# A nanobody against a bacterial cupin

The starting design is a nanobody that sits against the strands of its target, a bacterial cupin.

Target sequence: MRATKKSGTAAEEEWPDRLDALVAAPKHHRRLFENDRVRVLDTRIAPGDTVPVHTHRWPAVHQIVSWSDFVRRDAASRVTADTRGRPAPASLPAVMGGEPLPPHPLENVGAAGLHVISLEQKNPAGW

Starting design: QVQLQESGGGLVQAGGSLRLSCAASGQTFGRGVMGWFRQAPGKEREFVALIVLSVGLTYYADSVQGRFTISRDNAETTVYLQMNSLKPEDTAVYYCAAPQPDEDRPGGLKEYWGQGTQVTVSS

Backbone model:
């Protein structure tokens, strides 16, 4: 498995707006709030469903409401995460931070819905 | 239709506390986001705090972090803003807001606002 893109501090121009989660994957992402500092997303992925290639350009705090195993790939279709065979979160809702995500599809390979509330921080001073 | 009613504003001395309430009716409660905004005379309305109703996740403007707390009471459909260690620069009209997904524009937001409640912090 090889990562072909480094994006830890990626600028907004590295990922086109057409790949934003709300544009490229509107069936799976709903905007709950947005201003110049934050965006709140409600993400829902049914069992067996695949989210088309999209990005999340800002770091976020994620609250996992419902867990299911998933497979994430990069733009070249290489697996970058596969949660099968690892323990599910010990309790729900689970809270975790996340780095910006470069272009990726994501497949719910489990039997339950994957439901995540994300607070994306556009200027995360004072995390 | 969403209707929001703020209460709890008033005059308080610096260092004091106030608790604002926002009573919500309609389809927003229990889902989505509610928040507090404020507008001082001659300034643009600015964000203060939000809460994601389904999970209780909160976020605060830097200027109020550590002094203000947003909370909810699902049984009474009410959101609160506890304001401690108040400063004269906190003087503003405080508005409750409930952004909702815009059914006519995918990915868009429709914002519902209360009428505002005045908070005045004297030095």
């Amino acid at each position: 498995m090889r990562a072909t893109k480094k994006s830890g501090t990626a600028a907004e121009e590295e990922w086109p707006d057409r790949l934003d989660a709300l544009v490229a994957a509107p069936k799976h992402h709903r905007r709950l709030f947005e201003n110049d500092r934050v965006r709140v997303l409600d993400t829902r992925i049914a069992p067996g469903d695949t989210v088309p290639v999209h990005t999340h350009r800002w770091p976020a705090v994620h609250q996992i409401v419902s867990w299911s195993d998933f497979v994430r790939r990069d733009a070249a279709s290489r697996v970058t995460a596969d949660t099968r065979g690892r323990p599910a979160p010990a309790s729900l809702p689970a809270v975790m931070g996340g780095e910006p995500l470069p272009p990726h599809p994501l497949e719910n390979v489990g039997a339950a819905g994957l439901h995540v509330i994300s607070l994306e921080q556009k200027n995360p001073a004072g995390w | 239709q969403v209707q929001l009613q703020e209460s709890g504003g008033g005059l308080v001395q610096a260092g004091g506390s106030l608790r604002l309430s926002c009573a919500a009716s309609g389809q927003t409660f229990g889902r989505g986001v509610m928040g507090w905004f404020r507008q001082a005379p001659g300034k643009e309305r600015e964000f203060v705090a939000l809460i994601v109703l389904s999970v209780g996740l909160t976020y605060y403007a830097d200027s109020v972090q550590g002094r203000f707390t947003i909370s909810r009471d699902n049984a009474e459909t009410t959101v609160y803003l506890q304001m401690n260690s108040l400063k004269p620069e906190d003087t503003a009209v405080y508005y409750c807001a409930a952004p909702q997904p815009d059914e006519d524009r995918p990915g868009g937001l429709k914002e519902y606002w209360g009428q505002g409640t005045q908070v005045t912090v004297s030095s």

Every structure and binding outcome described here is predicted by computation, not measured. Residues are numbered sequentially along each chain, without an antibody scheme, and all mutations are in the binder.

The binder's Val33, Phe37, Phe47, Leu50 and Leu109 gather around target Phe33. In CDR2, Val55 rests on target Gln63 and Ile117, and Tyr59 on target Val38 and Leu119. Binder Asp62 forms a salt bridge with target Arg37, while binder Arg31 lies near another positive charge, target Arg44.

## Val33 to Thr and Leu57 to Phe

Do Val33 to Thr and Leu57 to Phe together make the binder less effective?

Result: Yes, it is predicted to be far less effective. Val33 in CDR1 lies against target Leu32 and Phe33, while Leu57 in CDR2 only grazes target Gln63 and Leu119. The variant has no reliable pose. A hydroxyl beside hydrophobic residues or a bulky new ring could be responsible; their effects cannot be separated.

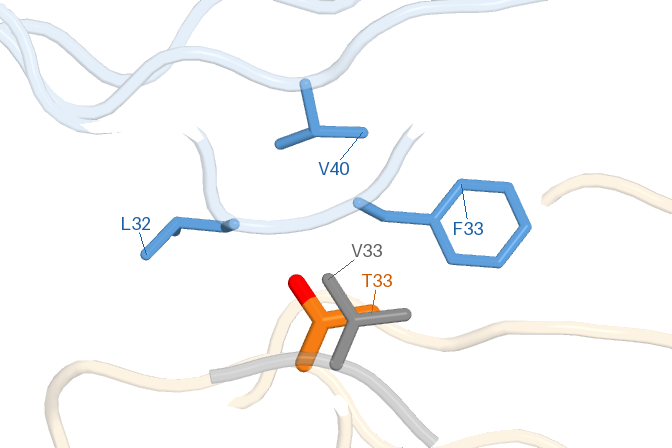
Val33 to Thr, with the old side chain gray, the new one orange, and target Leu32, Phe33 and Val40 blue. Each close-up shows one of several predicted models, with close polar atoms joined by dashes; some don't hold up in repeat predictions, and the text doesn't count them.

## Leu50 to Asp and Gly108 to Asn

Do Leu50 to Asp and Gly108 to Asn give the target a stronger partner?

Result: No, a much weaker one is predicted. Leu50 in CDR2 contacts target Phe33, and Gly108 in CDR3 brushes target Arg31. The variant cannot be placed with confidence. A carboxylate against an aromatic ring is plausibly costly, though either mutation may contribute.

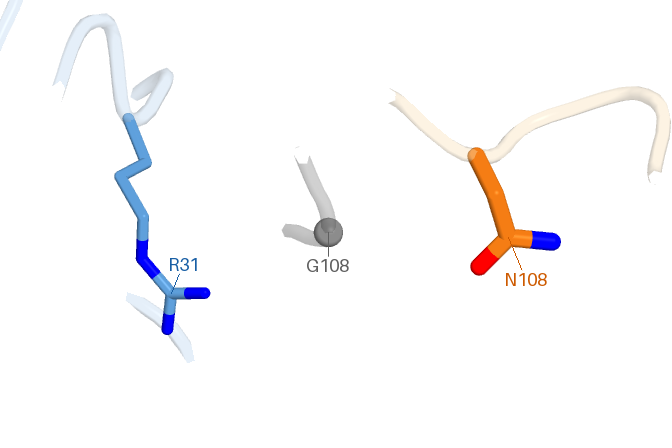
Gly108 to Asn near target Arg31, with the variant overlaid on the earlier pose.

## Pro99 to Asn and Gly107 to Asn

With Pro99 to Asn and Gly107 to Asn, does the binder hold on more tightly?

Result: Seemingly yes, as modelled, and this becomes the working design. Pro99 in CDR3 hardly reaches target Leu32 and Phe33, whereas Asn99 hydrogen-bonds to the backbone of that leucine. Asn107 keeps the glycine's backbone bond to target Arg31 and adds packing and a hydrogen bond to the backbone of target Leu22. The amides probably help by pairing with exposed backbone, but neither can be credited alone.

Elsewhere, binder Arg31 gains a salt bridge with target Asp42 and binder Leu57 settles on target Leu119, while binder Leu109 leaves target Phe33.

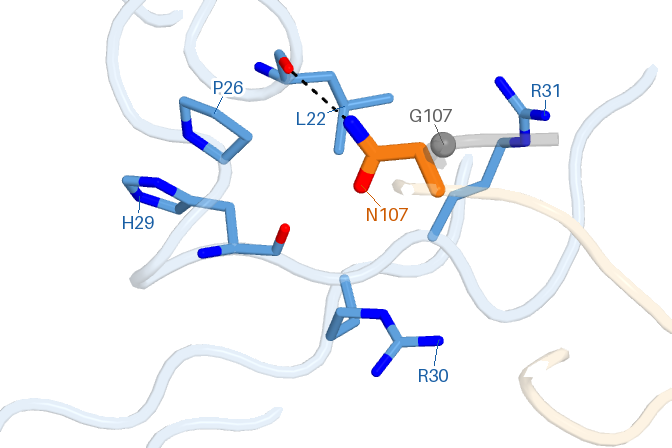
Gly107 to Asn among target Leu22, Pro26, His29, Arg30 and Arg31.

## Arg31 to Ile

How would Arg31 to Ile change the interaction?

Result: It is predicted to strengthen it, and the mutation is kept. This CDR1 arginine pairs with target Asp42 but also sits close to target Arg30 and Arg44. Isoleucine makes no lasting contact, so relief from charge repulsion seems to outweigh the lost salt bridge.

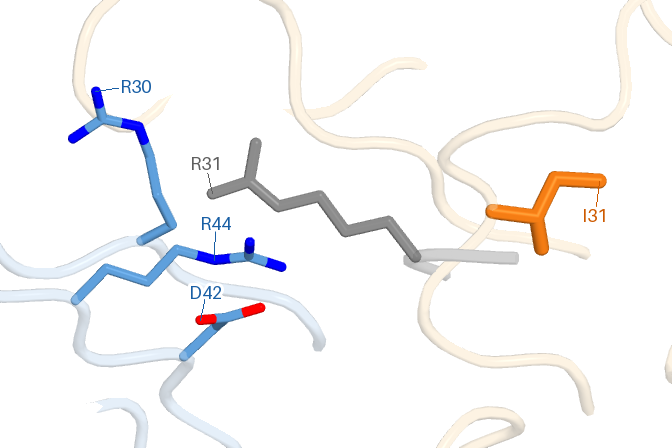
Arg31 to Ile near target Arg30, Asp42 and Arg44.

## Leu57 to Ile

Does Leu57 to Ile raise, lower or preserve binding?

Result: It sharply lowers predicted binding. The side chain trades target Gln63 for target Val61 and Leu119. Binder Tyr59 moves from target Leu119 to target Arg37, and binder Val33 loses target Phe33. Branching nearer the backbone may unsettle the surrounding packing.

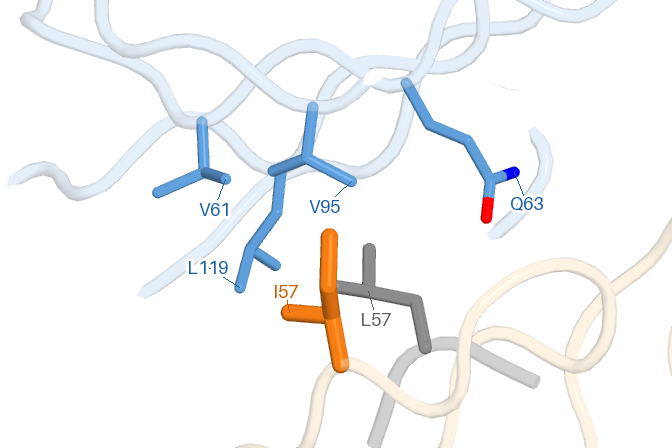
Leu57 to Ile with target Val61, Gln63, Val95 and Leu119.

## Pro106 to Gly

Would Pro106 to Gly be a step backward?

Result: Yes, computed binding worsens. Pro106 has no persistent target contact, whereas glycine makes a backbone hydrogen bond to target Arg30. The contacts do not explain the loss; perhaps proline usefully stiffens CDR3.

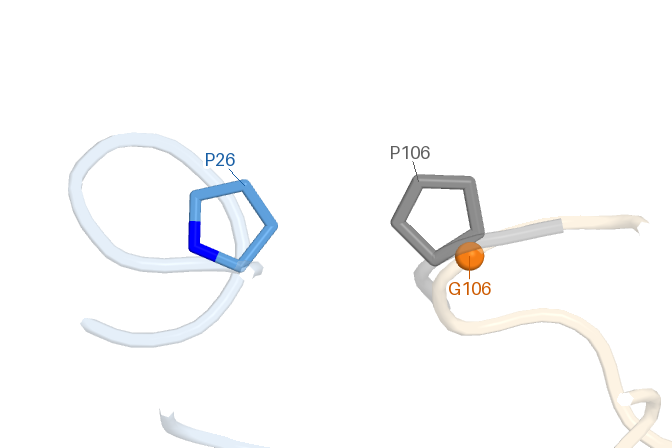
Pro106 to Gly near target Pro26.

## Leu50 to Ala

Does Leu50 to Ala render the binder less effective?

Result: Yes, far less effective in the prediction. Leucine lies against target Phe33, and with alanine no dependable pose emerges. A methyl group is probably too small to fill that hydrophobic space.

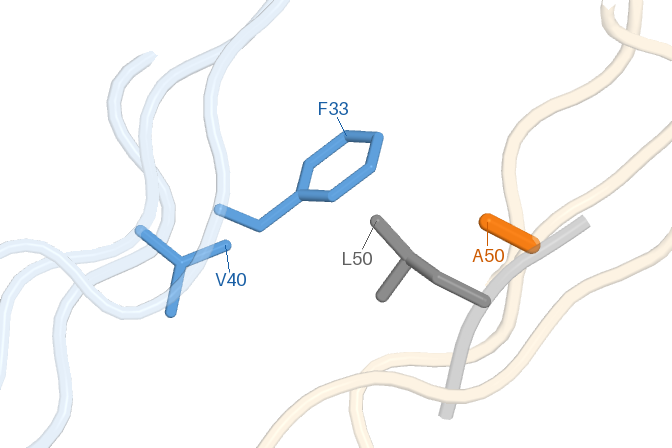
Leu50 to Ala beside target Phe33 and Val40.

## Leu50 to Glu

Does Leu50 to Glu give the target a stronger partner than the working design?

Result: No, a far weaker one is expected. Replacing the leucine beside target Phe33 again leaves the pose uncertain. Glutamate has the reach that alanine lacks but is charged, suggesting that this position needs both size and nonpolar character.

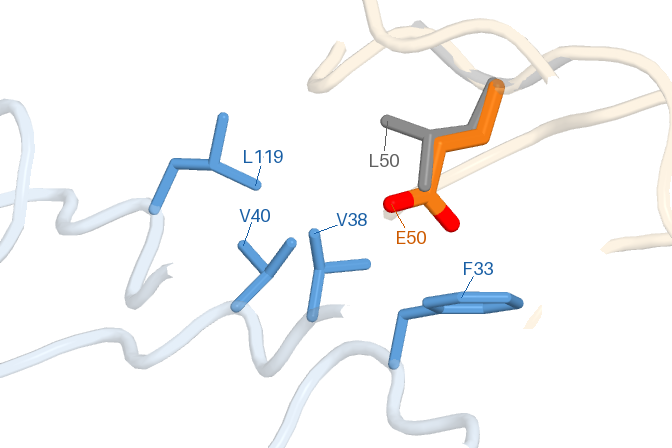
Leu50 to Glu, overlaid on the earlier pose, with target Phe33, Val38, Val40 and Leu119.

## Val55 to Gln

Does the Val55 to Gln variant grip the target more tightly?

Result: Seemingly yes; its predicted grip tightens, and it becomes the working design. Valine touches target Gln63 and Ile117, while glutamine keeps only the latter, and the pose shifts. Binder Phe47 and Leu50 leave target Phe33, and binder Tyr59 leaves target Val38, as the framework's Phe37 gains target Asn35, Arg37 and Val38. The benefit may come from this reseating, since glutamine itself adds no contact.

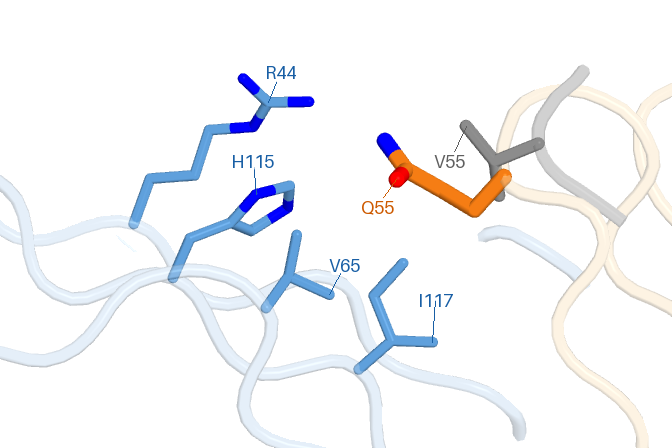
Val55 to Gln with target Arg44, Val65, His115 and Ile117, the old binder overlaid on the new pose.

## Gln55 to Leu

How would Gln55 to Leu alter the interaction?

Result: It would greatly weaken the modelled interaction. Glutamine rests on target Ile117; leucine instead meets target Gln63, Pro93 and Val95 in a different pose. Since valine also trails glutamine, a polar tip here may favor the better seating.

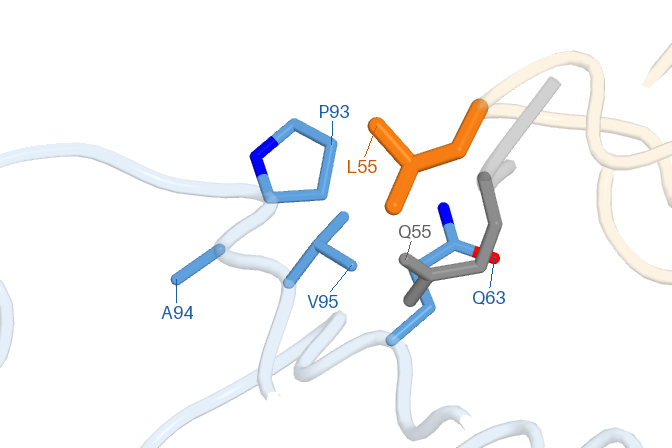
Gln55 to Leu with target Gln63, Pro93, Ala94 and Val95, the old binder overlaid on the new pose.

## Tyr59 to Glu

Is binding raised, lowered or preserved by Tyr59 to Glu?

Result: Predicted binding is greatly lowered. Tyr59 now spreads across target Val61, Gln63, Ile117 and Leu119 and hydrogen-bonds to the backbone of that isoleucine. Glutamate yields no trustworthy pose, probably because a charged chain is a poor substitute for a ring on this largely hydrophobic patch.

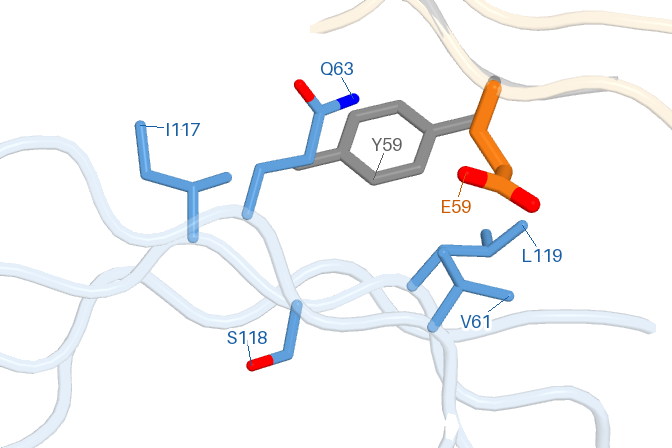
Tyr59 to Glu, overlaid on the earlier pose, with target Val61, Gln63, Ile117, Ser118 and Leu119.

## Tyr59 to Phe

Would Tyr59 to Phe set this binder back?

Result: No, the prediction is more like standing still, and tyrosine stays. Phenylalanine loses the hydrogen bond but covers the same target residues, plus target Ser118. The ring appears to matter more than its hydroxyl.

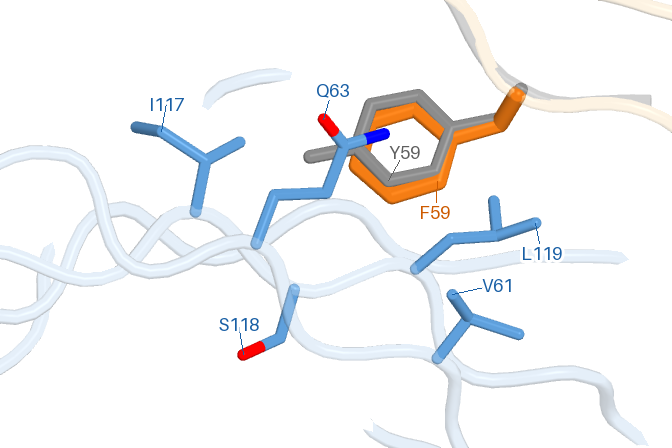
Tyr59 to Phe with target Val61, Gln63, Ile117, Ser118 and Leu119.

## Asn99 to Tyr

Does Asn99 to Tyr leave the binder less effective?

Result: Yes, its computed binding is far weaker. In the current pose, Asn99 touches target Phe33 and hydrogen-bonds to the backbone of target Glu34. Tyrosine keeps only the packing, and the pose shifts. Despite new contacts in CDR2, binder Phe37 loses target Asn35, Arg37 and Val38. The lost bond and the added bulk may both contribute.

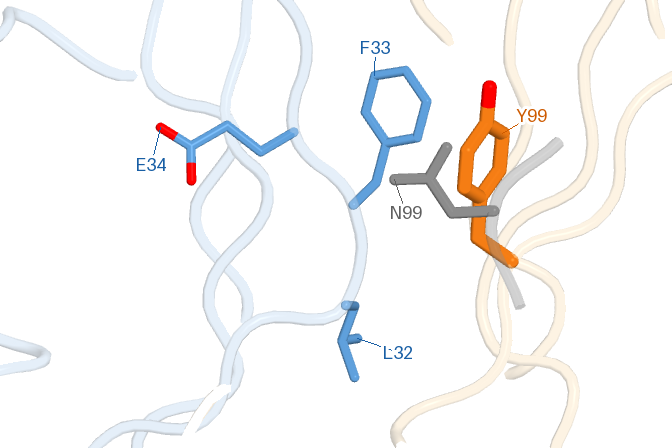
Asn99 to Tyr beside target Leu32, Phe33 and Glu34.

## Tyr59 to His and Asn99 to Ser

Do Tyr59 to His and Asn99 to Ser offer the target a stronger partner?

Result: No, the modelled partner is much weaker. Histidine keeps target Val61 and Leu119 but loses target Gln63 and Ile117, including the hydrogen bond. Serine still touches target Phe33 but bonds to the backbone of target Leu32 instead of Glu34. Binder Val52 and Gln55 also leave target Ile117. Uncovering that residue may be costly, but neither mutation is isolated.

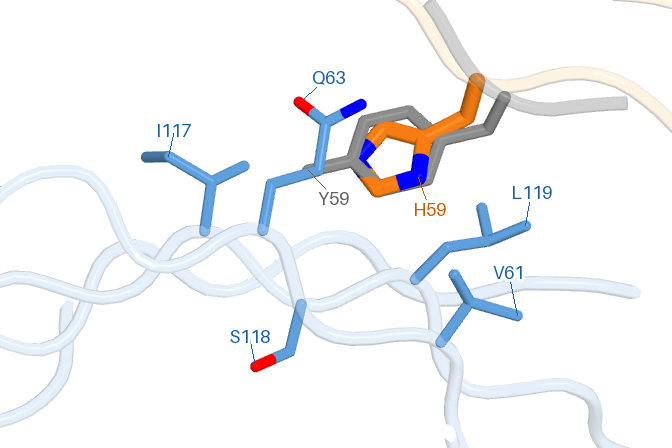
Tyr59 to His with target Val61, Gln63, Ile117, Ser118 and Leu119.

## Leu50 to Tyr

Does the Leu50 to Tyr variant hold the target more firmly?

Result: Seemingly not; its predicted grip loosens greatly. Leu50 now sits on target Val40 and Leu119. Tyrosine keeps the latter and hydrogen-bonds to target Gln63, but binder Val52 and Gln55 lose target Ile117, and binder Phe37 loses target Arg37. The ring is probably too large to let its neighbors pack.

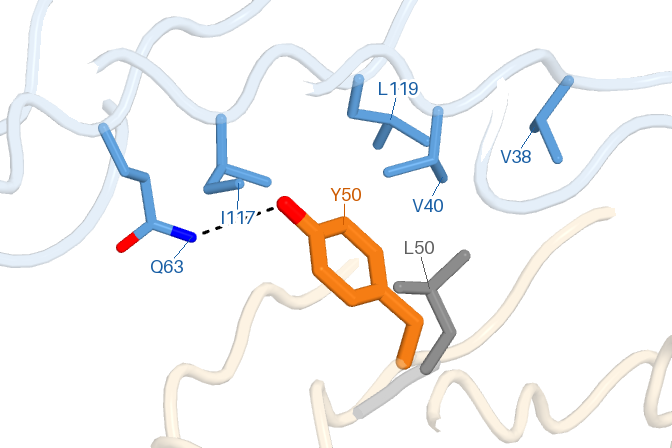
Leu50 to Tyr among target Val38, Val40, Gln63, Ile117 and Leu119.

## Asn99 to Met

What would Asn99 to Met do to the interaction?

Result: It is expected to weaken it severely, and no pose is convincing. Methionine might suit target Phe33, but it cannot reproduce the amide's bond to the backbone of target Glu34. As with tyrosine, the loss suggests a need for a compact polar side chain.

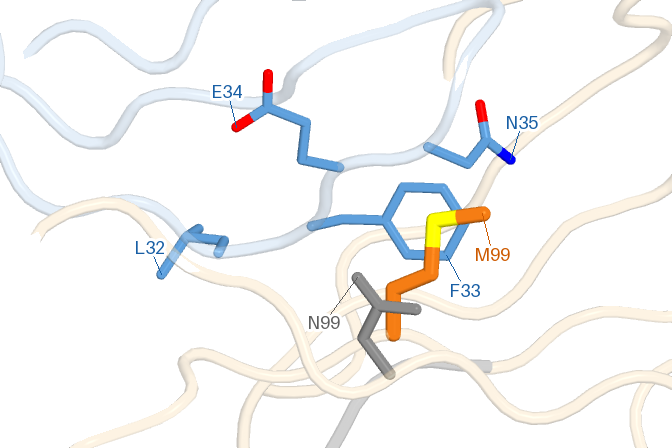
Asn99 to Met, overlaid on the earlier pose, with target Leu32, Phe33, Glu34 and Asn35.

## Val52 to Phe

Does Val52 to Phe raise, lower or preserve binding?

Result: It lowers predicted binding. Val52 in CDR2 touches target Ile117, and phenylalanine also reaches target Leu32 and Val40. However, binder Leu50 moves from target Val40 and Leu119 to target Phe33, and binder Gln55 loses target Ile117. The ring seems to gain contacts at its neighbors' expense.

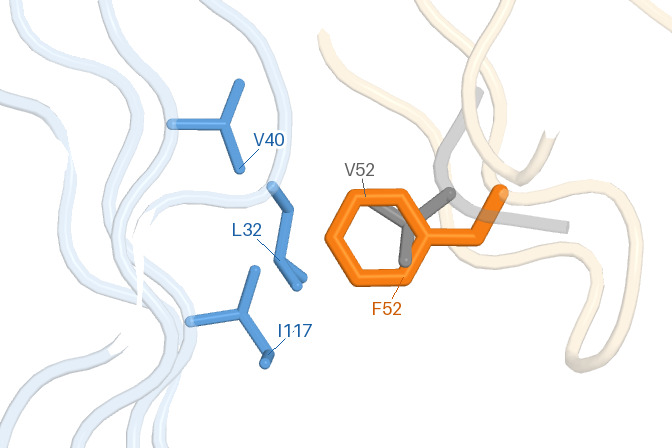
Val52 to Phe with target Leu32, Val40 and Ile117.

## The resulting design

The best design carries Arg31 to Ile, Val55 to Gln, Pro99 to Asn and Gly107 to Asn. It is predicted to bind far better than the start, with a confidently modelled interface.

Final sequence: QVQLQESGGGLVQAGGSLRLSCAASGQTFGIGVMGWFRQAPGKEREFVALIVLSQGLTYYADSVQGRFTISRDNAETTVYLQMNSLKPEDTAVYYCAANQPDEDRPNGLKEYWGQGTQVTVSS

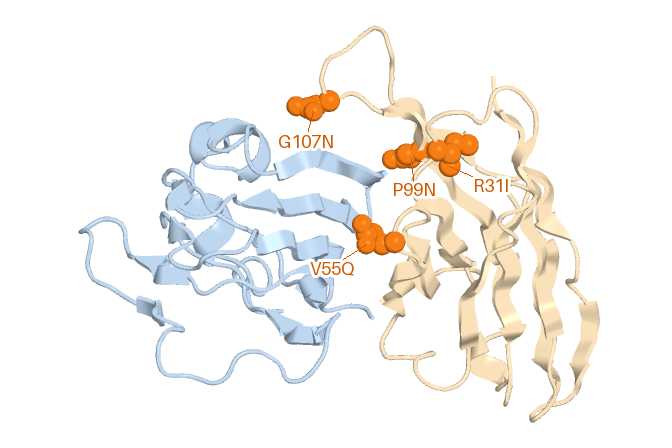
The whole final complex, with the target pale blue, the binder pale orange and the side chains that differ from the start as orange spheres.

## What this target wants from a binder

The predictions favor closely fitted cover for the target's hydrophobic strands. In CDR2, that means tyrosine or phenylalanine at 59 over target Val61, Ile117 and Leu119, leucine at 50 and 57, and valine at 52. Binder Val33, Phe37 and Leu109 surround target Phe33, and the framework adds Phe47 against target Val38 and Leu119, and a salt bridge from Glu44 to target Arg37.

Around that core, they favor neutral amides in the binder: glutamine at 55, and asparagine at 99 to bond with the target's backbone. Asparagine at 107 accompanies it, though its own contribution is untested. Binder position 31, near the target's arginines, fares better as isoleucine than as arginine.

They disfavor acidic residues at binder positions 50 and 59, a much smaller residue at 50, rings at 50 and 52, larger side chains at 99, leucine at 55, isoleucine at 57 and glycine at 106. In these models, a new contact often fails to repay the packing it disturbs.